The target is a response regulatory domain-containing protein from Alphaproteobacteria. The site is a stretch of helices and loops where arginines and other polar side chains lie beside a hydrophobic patch.

Target sequence: MENICLAALPLAGFRVLILEDEYLIAMDVEQLCRDHGAEDAVLIQDLDGVEGAIANQSFDVAVIDAMLDGRSTLDFARTLQNRGVPFVFATGYNDASERFADFPGVPVVGKPYGGRELIAAITEVLGRRAAQATLEPNT

The binder is an antibody Fv, with residues numbered sequentially along each chain.

Starting design: VH: EVQLVQSGAEVKKPGSSVKVSCKASGYTFTNVAIHWVRQAPGQGLEWIGEIDPDSGNTNYNQKFKDRATLTVDKSTSTAYMELSSLRSEDTAVYYCARNRYDGYFPSPLDIWGQGTLVTVSS VL: DIQMTQSPSSVSASVGDRVTITCKASQGSRFNLAWYQQKPGKSPKLLIYAAGNLASGVPSRFSDSGSGTDFTLTISSLQPEDFATYFCQQNSIFSITFGGGTKVEIK

Predicted structure:
């Protein structure tokens, strides 16, 4: 590399959760995250037993498909919101936008996607943390 | 003013159940998860579980999963925690607390109820 | 569940002292960390969350630091209102875990 960049890798020190049932896609996403500095990347291919599988782990960001092994991940996405774990949807097809209506502002990255597109979406949700740290209570 | 107001103290016999209420005001009840945390006398904080008031979805500490039931009543903006098969070691102050999600910060419990003392004695 | 070890269990200190409280997690990050203050007979109060964000009304003498699994809360110059018990919190996706608490007492 003739031009060495001194900037920190965009995922440096972060732990990434990946929900993807297609094994080769999941491995590609894991490698992409590690190539961009992720401290760890954990793959989950189905929702059965997911609580036990990751019970002892903490995550900074998640990449989730809207469907995992034929089951919707939207209830899991709500759990991530409630836990304050930023995430992006990385999913096939232009499913109706109403599936994502409860997740305003969450990036939806459509398959097939480029690695740069996915990393940019992940980086964006990680960067939002400080900007939304204080929300006023009201209706 | 955002508030969580809990039901009053209770005295229970071993083997019975208790149901503690937590009424929310000053914010949109369905936007924010409700957590339940207990504190035995002179002890630390112990998480019991959480409920998403919009969906009714729950997550429980495995220690309590067989005895605790979390529910909500959206029409009254009230969360409930029921603990069954009470023992003397369940004597504690029980708190509800909200976790205002923003999609980007984990689990700060920013508003807490005043606590409900539950005493389990024969 | 994330396992949390908080130390010391108590500390005796004088007004003006620098106080440091440590939490060690089996796994975690500073972004998944929160700190709480609890005075006798009162509910816990959020102090710090998500890598140094002070809750509303929390004075700047409170700060946190740490990385990996080792985290600290620092009170740079202890005030009379700071005598209380302090708890850390760390999360997994499906649960939260509190540290055992540190009581800060007047010397």

All structures and binding outcomes here are computed rather than measured. Each variant is compared with the parent sequence, the best design up to that point.

## Variant 1: Heavy 57 and 105, light 31

This variant puts aspartate in place of heavy Asn57, isoleucine in place of heavy Phe105 and asparagine in place of light Phe31. Asn57 grazes target Asp75, and both phenylalanines rest against target Arg129. Predicted binding after these changes is much weaker, so the parent sequence stays. No reliable pose emerges, though losing both rings beside the arginine may matter.

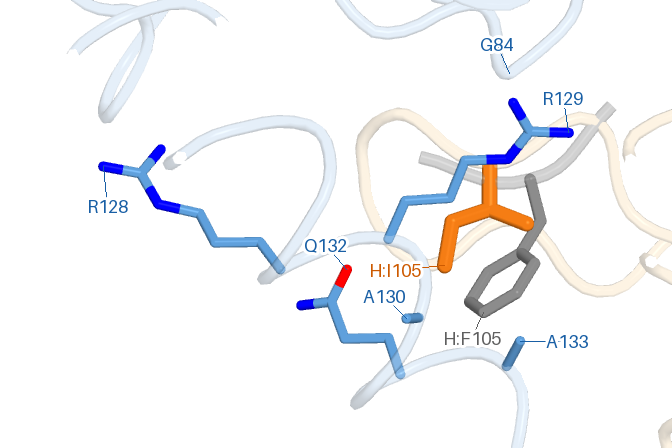
Isoleucine (orange) in place of heavy Phe105 (gray), with target Arg129, Gln132 and Ala133 (blue). The close-ups each come from a single predicted structure, whose polar contacts are dashed; a bond that most other predictions lack is treated as absent in the text.

## Variant 2: Heavy 52 and 102, light 95

Next come tryptophan in place of heavy Asp52, tyrosine in place of heavy Asp102 and threonine in place of light Ser95. Asp52 forms a salt bridge with target Arg78 and a hydrogen bond with target Asn82; the others make only glancing contact. Think of this set as a large predicted downgrade to binding. The pose is uncertain, but tryptophan cannot preserve the charge pair.

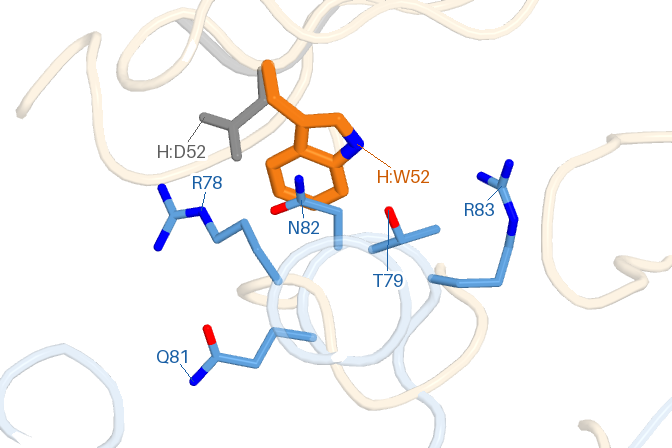
Tryptophan in place of heavy Asp52, overlaid on the earlier pose with target Arg78 and Asn82.

## Variant 3: Heavy 102, light 28 and 94

Here leucine goes in place of heavy Asp102, asparagine in place of light Gly28 and histidine in place of light Phe94. Only Phe94 makes substantial contact, against a patch including target Val50, Ile54 and Phe76. Following these changes, the modelled complex shows impaired binding. Its geometry is unresolved, but polar histidine plausibly suits that greasy patch poorly.

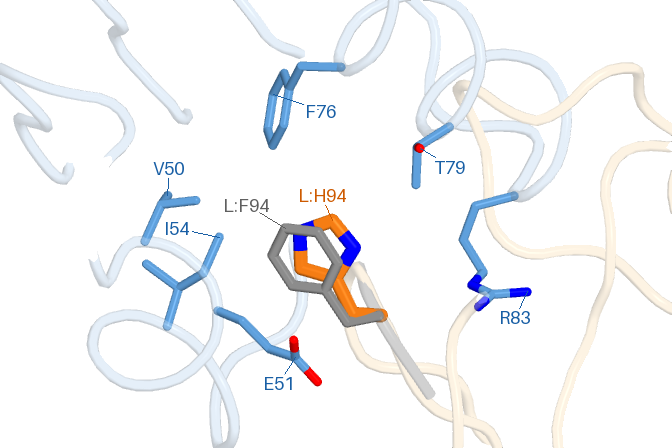
Histidine in place of light Phe94, overlaid on the earlier pose with target Val50, Ile54 and Phe76.

## Variant 4: Heavy 107, light 28 and 49

Arginine goes in place of both heavy Ser107 and light Tyr49, and serine in place of light Gly28. All three original residues merely skim the target. The changes leave the predicted hold much looser than the parent sequence's. There is no dependable pose, though added positive charge may disagree with this arginine-rich site.

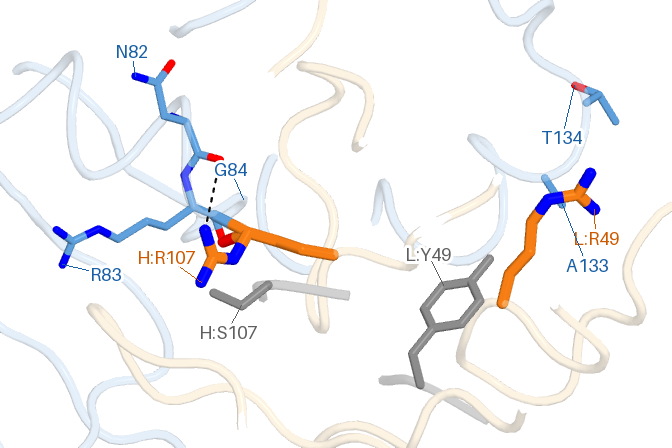
Arginines in place of heavy Ser107 and light Tyr49, with target Asn82, Arg83 and Ala133.

## Variant 5: Heavy 102

The only change is glycine in place of heavy Asp102, which brushes target Gln132 and Leu135. Computed binding afterward is much weaker, with no settled pose. Such faint contacts do not explain the loss.

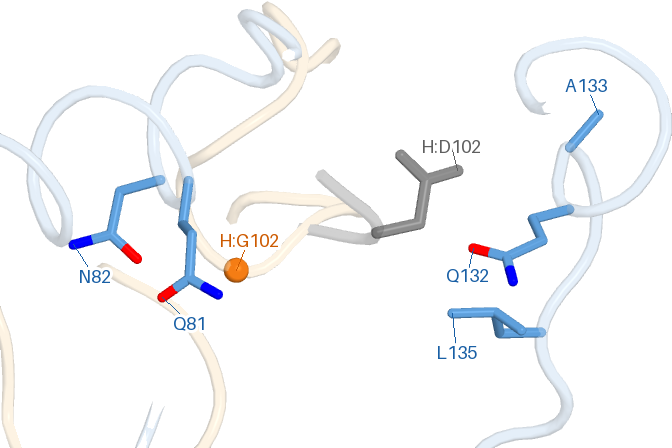
Glycine in place of heavy Asp102, overlaid on the earlier pose with target Gln132 and Leu135.

## Variant 6: Heavy 50

Proline goes in place of heavy Glu50, the CDR-H2 residue that forms a salt bridge with target Arg83. Think of this as a major downgrade to predicted binding. The pose is unclear, but proline removes the charge and may also distort the backbone.

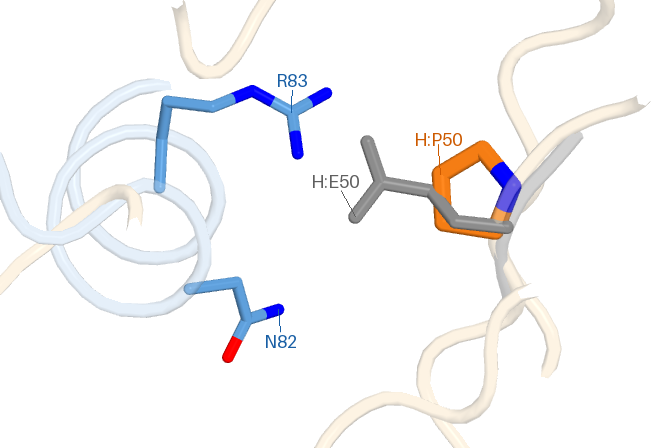
Proline in place of heavy Glu50, overlaid on the earlier pose with target Asn82 and Arg83.

## Variant 7: Heavy 26, light 91 and 93

This variant has alanine in place of heavy Gly26, leucine in place of light Asn91 and valine in place of light Ile93. Gly26 has no steady contact, Asn91 meets target Ser58 and Arg83, and Ile93 nestles against target Ile54, Phe59, Phe76 and Leu80. Following the changes, the complex shows severely impaired predicted binding. No trustworthy pose results, but the shorter valine might cover the hydrophobic patch less well.

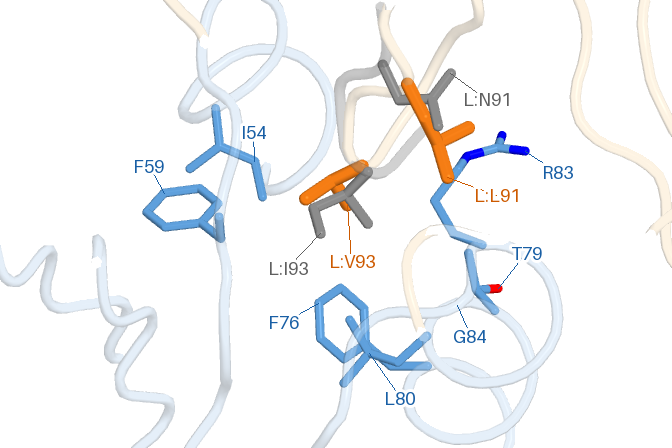
Valine in place of light Ile93 and leucine in place of light Asn91, overlaid on the earlier pose with target Phe59, Phe76 and Arg83.

## Variant 8: Heavy 104

Histidine goes in place of heavy Tyr104, a CDR-H3 residue just within reach of target Gly105, Arg128 and Gln132. This leaves the expected hold far looser than the parent sequence's, and the pose undetermined. The tyrosine apparently matters more than its sparse contacts suggest.

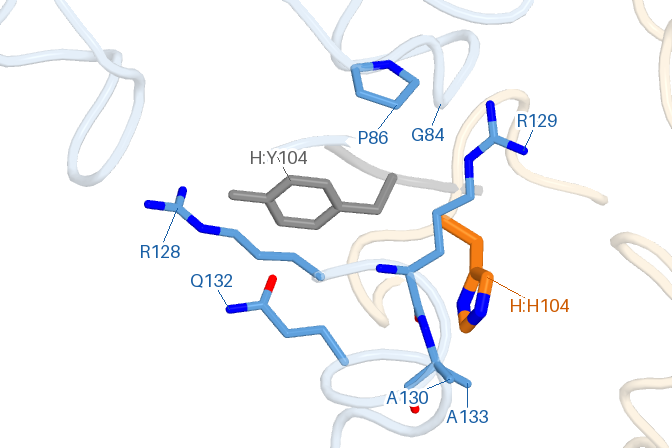
Histidine in place of heavy Tyr104, overlaid on the earlier pose with target Pro86, Arg128 and Gln132.

## Variant 9: Heavy 33, 52 and 103

The heavy chain takes glutamate in place of Ala33, tryptophan in place of Asp52 and alanine in place of Gly103. Ala33 and Asp52 meet target Asn82, Asp52 also pairs with target Arg78, and Gly103 has no stable partner. Predicted binding after these changes is much weaker. Without a firm pose, crowding around Asn82 and the lost salt bridge remain only suspects.

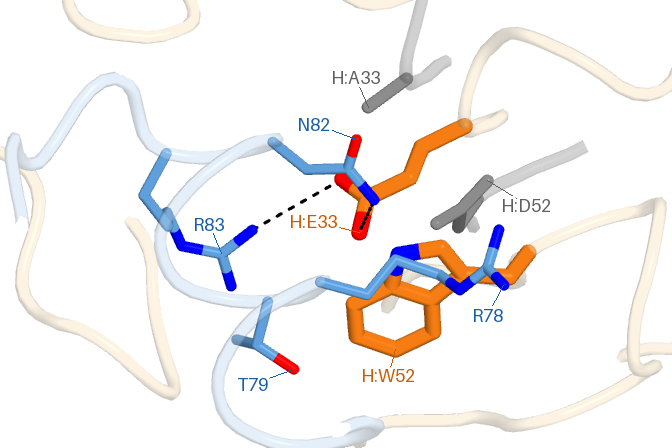
Tryptophan in place of heavy Asp52 and glutamate in place of heavy Ala33, with target Arg78 and Asn82.

## Variant 10: Light 31, 91 and 92

The light chain takes isoleucine in place of Phe31, tryptophan in place of Asn91 and alanine in place of Ser92. Phe31 leans on target Phe14 and Arg129, while the other two engage target Arg83. Think of the trio as a steep downgrade to computed binding. The binder cannot be placed reliably, though tryptophan may be too bulky beside Arg83.

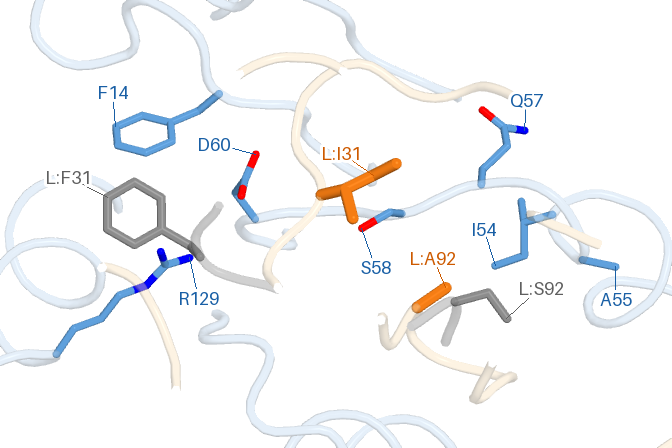
Isoleucine in place of light Phe31 and alanine in place of light Ser92, overlaid on the earlier pose with target Phe14, Ala55 and Arg129.

## Variant 11: Heavy 50

Now tryptophan goes in place of heavy Glu50, the partner of target Arg83. Following this change, the modelled complex shows greatly impaired binding and no clear pose. Since two very different replacements both do badly, the lost salt bridge is the simplest explanation.

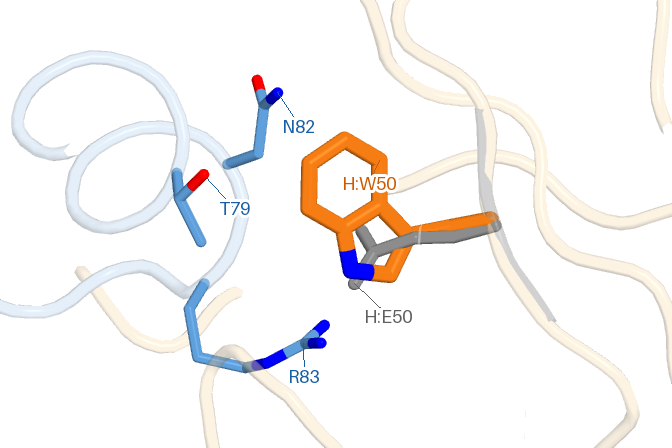
Tryptophan in place of heavy Glu50, overlaid on the earlier pose with target Thr79, Asn82 and Arg83.

## Variant 12: Heavy 52 and 102, light 32

Tryptophan in place of heavy Asp52 and tyrosine in place of heavy Asp102 return, joined by serine in place of light Asn32. Asp52 pairs with target Arg78, Asp102 is peripheral, and Asn32 hydrogen-bonds to target Ser58 and the Phe59 backbone. The changes leave the predicted hold much looser. The pose is unresolved, but every variant with tryptophan at heavy 52 fares badly, casting suspicion on it without isolating it.

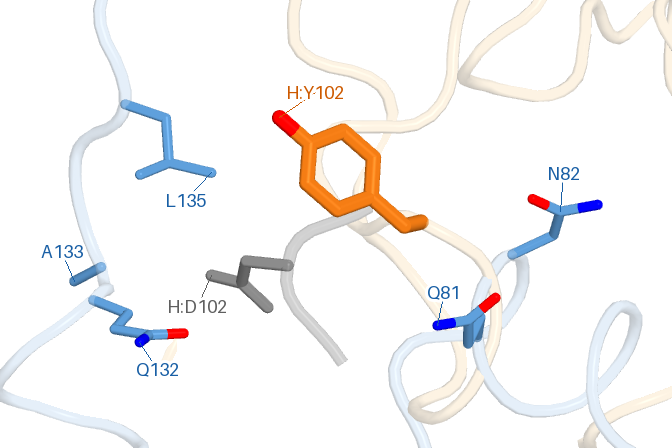
Tyrosine in place of heavy Asp102, overlaid on the earlier pose with target Gln132 and Leu135.

## Variant 13: Heavy 59 and 105, light 53

This variant puts leucine in place of heavy Asn59, valine in place of heavy Phe105 and lysine in place of light Asn53. Asn59 grazes target Thr79 and Arg83, Phe105 rests on target Arg129, and Asn53 on target Ala133. Predicted binding after these changes is much stronger, and all three enter the parent sequence.

Lys53 hydrogen-bonds to the backbone of target Gln132 and Leu135 and lies against Ala133 and Pro137. Val105 meets target Gln132, while Leu59 remains peripheral. Lysine's long reach to backbone carbonyls may outweigh a few contacts lost elsewhere, but no single change can claim the credit.

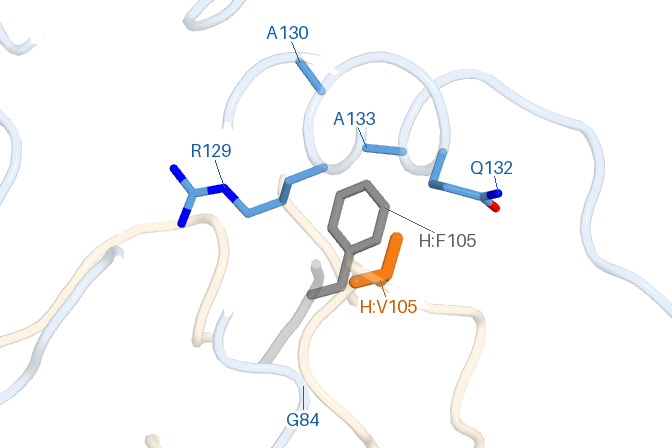
Valine in place of heavy Phe105, with target Arg129, Gln132 and Ala133.

## Variant 14: Heavy 33

Valine goes in place of heavy Ala33 in CDR-H1, which in this parent sequence only brushes target Asn82. Think of it as an upgrade to predicted binding, and it is carried forward. Valine sits against Asn82, its extra methyl groups probably filling a small gap.

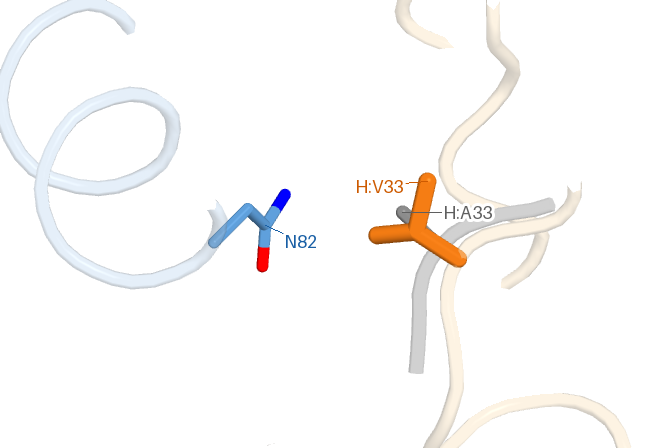
Valine in place of heavy Ala33, with target Asn82.

## Variant 15: Heavy 101, light 91 and 95

Next are threonine in place of heavy Tyr101, valine in place of light Asn91 and glutamate in place of light Ser95. Tyr101 lies against target Gln81 and Asn91 against target Arg83, which Ser95 skims. Following the changes, the complex shows impaired predicted binding, so the parent sequence stays.

Val91 keeps its contact, but Glu95 forms no salt bridge and Thr101 hardly reaches Gln81. Heavy Asn99 and Tyr104 also lose hydrogen bonds, suggesting that a disturbed CDR-H3 outweighs new light-chain packing.

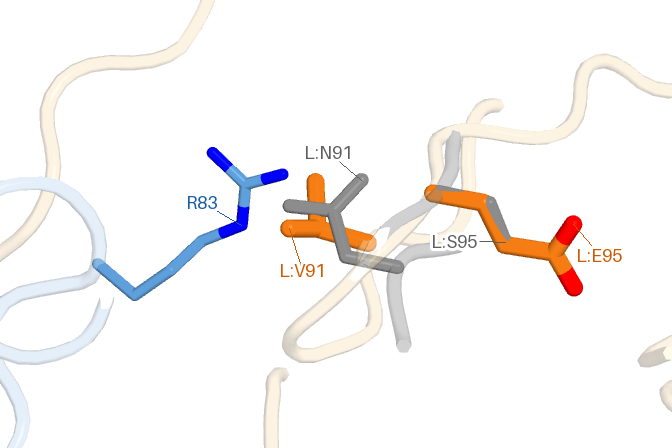
Valine in place of light Asn91 and glutamate in place of light Ser95 beside target Arg83, with the old binder overlaid on the new pose.

## Variant 16: Heavy 59 and 105, light 95

Asparagine goes in place of heavy Leu59, isoleucine in place of heavy Val105 and threonine in place of light Ser95. Val105 sits against target Gln132 and Ala133; the others graze target Arg83. This leaves the computed hold looser than the parent sequence's. Ile105 keeps the same partners and the other two stay marginal, so local contacts explain little, although light Gln27 loses its hydrogen bond to target Arg15.

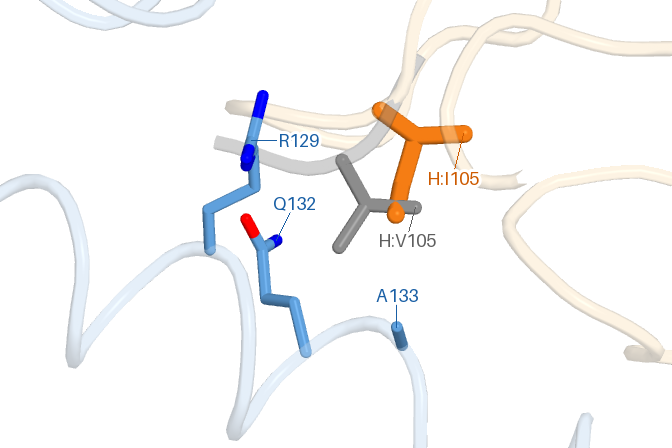
Isoleucine in place of heavy Val105, with target Arg129, Gln132 and Ala133.

## Variant 17: Heavy 52 and 103, light 31

Tyrosine goes in place of both heavy Asp52 and light Phe31, and arginine in place of heavy Gly103. Asp52 engages target Arg78 and Asn82, Phe31 covers target Arg129, Ala130 and Ala133, and Gly103 brushes target Gln132. Predicted binding after these changes is weaker.

Tyr52 still hydrogen-bonds to Asn82 but lacks the salt bridge, Tyr31 retains only Arg129, and Arg103 scarcely reaches target Glu136. The lost charge pair and reduced packing may both contribute.

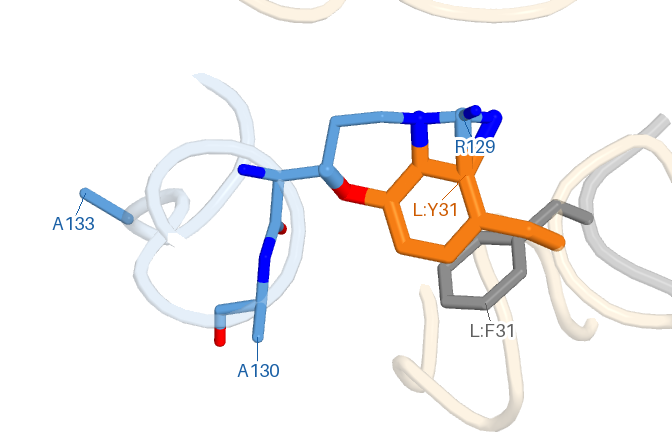
Tyrosine in place of light Phe31, with target Arg129, Ala130 and Ala133.

## What this target wants

The best design is variant 14, carrying heavy Val33, Leu59 and Val105 and light Lys53. Its predicted binding is far stronger than the starting design's, with moderate confidence in the modelled interface.

Final design: VH: EVQLVQSGAEVKKPGSSVKVSCKASGYTFTNVVIHWVRQAPGQGLEWIGEIDPDSGNTLYNQKFKDRATLTVDKSTSTAYMELSSLRSEDTAVYYCARNRYDGYVPSPLDIWGQGTLVTVSS VL: DIQMTQSPSSVSASVGDRVTITCKASQGSRFNLAWYQQKPGKSPKLLIYAAGKLASGVPSRFSDSGSGTDFTLTISSLQPEDFATYFCQQNSIFSITFGGGTKVEIK

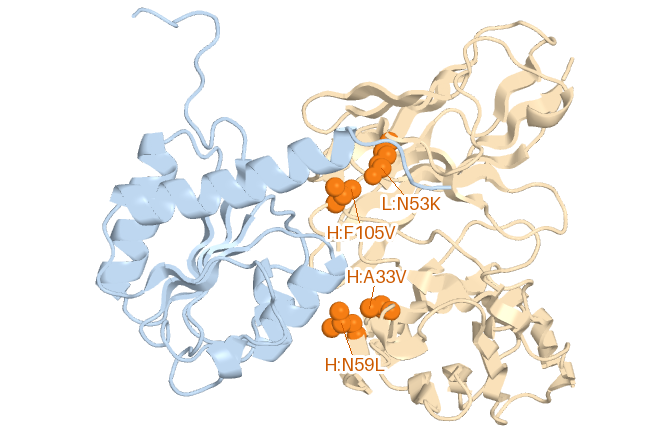
The final complex, with the target pale blue, the binder pale orange and side chains that differ from the start as orange spheres.

The predictions favor acidic residues facing the target's arginines: heavy Glu50 for Arg83, and heavy Asp52 and Asp54 for Arg78. They favor keeping hydrophobic light Ile93 and Phe94 on the patch around target Phe76, and aromatic heavy Tyr104 and light Phe31 near target Arg129. A compact hydrophobic valine at heavy 33 suits target Asn82. Heavy Leu59, heavy Val105 and light Lys53 are favored as a group, the latter two meeting the target around Gln132.

Single changes argue against replacing heavy Glu50 with proline or tryptophan, Asp102 with glycine, or Tyr104 with histidine. More tentatively, the predictions disfavor large aromatics at heavy 52, extra arginines, and smaller or more polar side chains on the hydrophobic patch.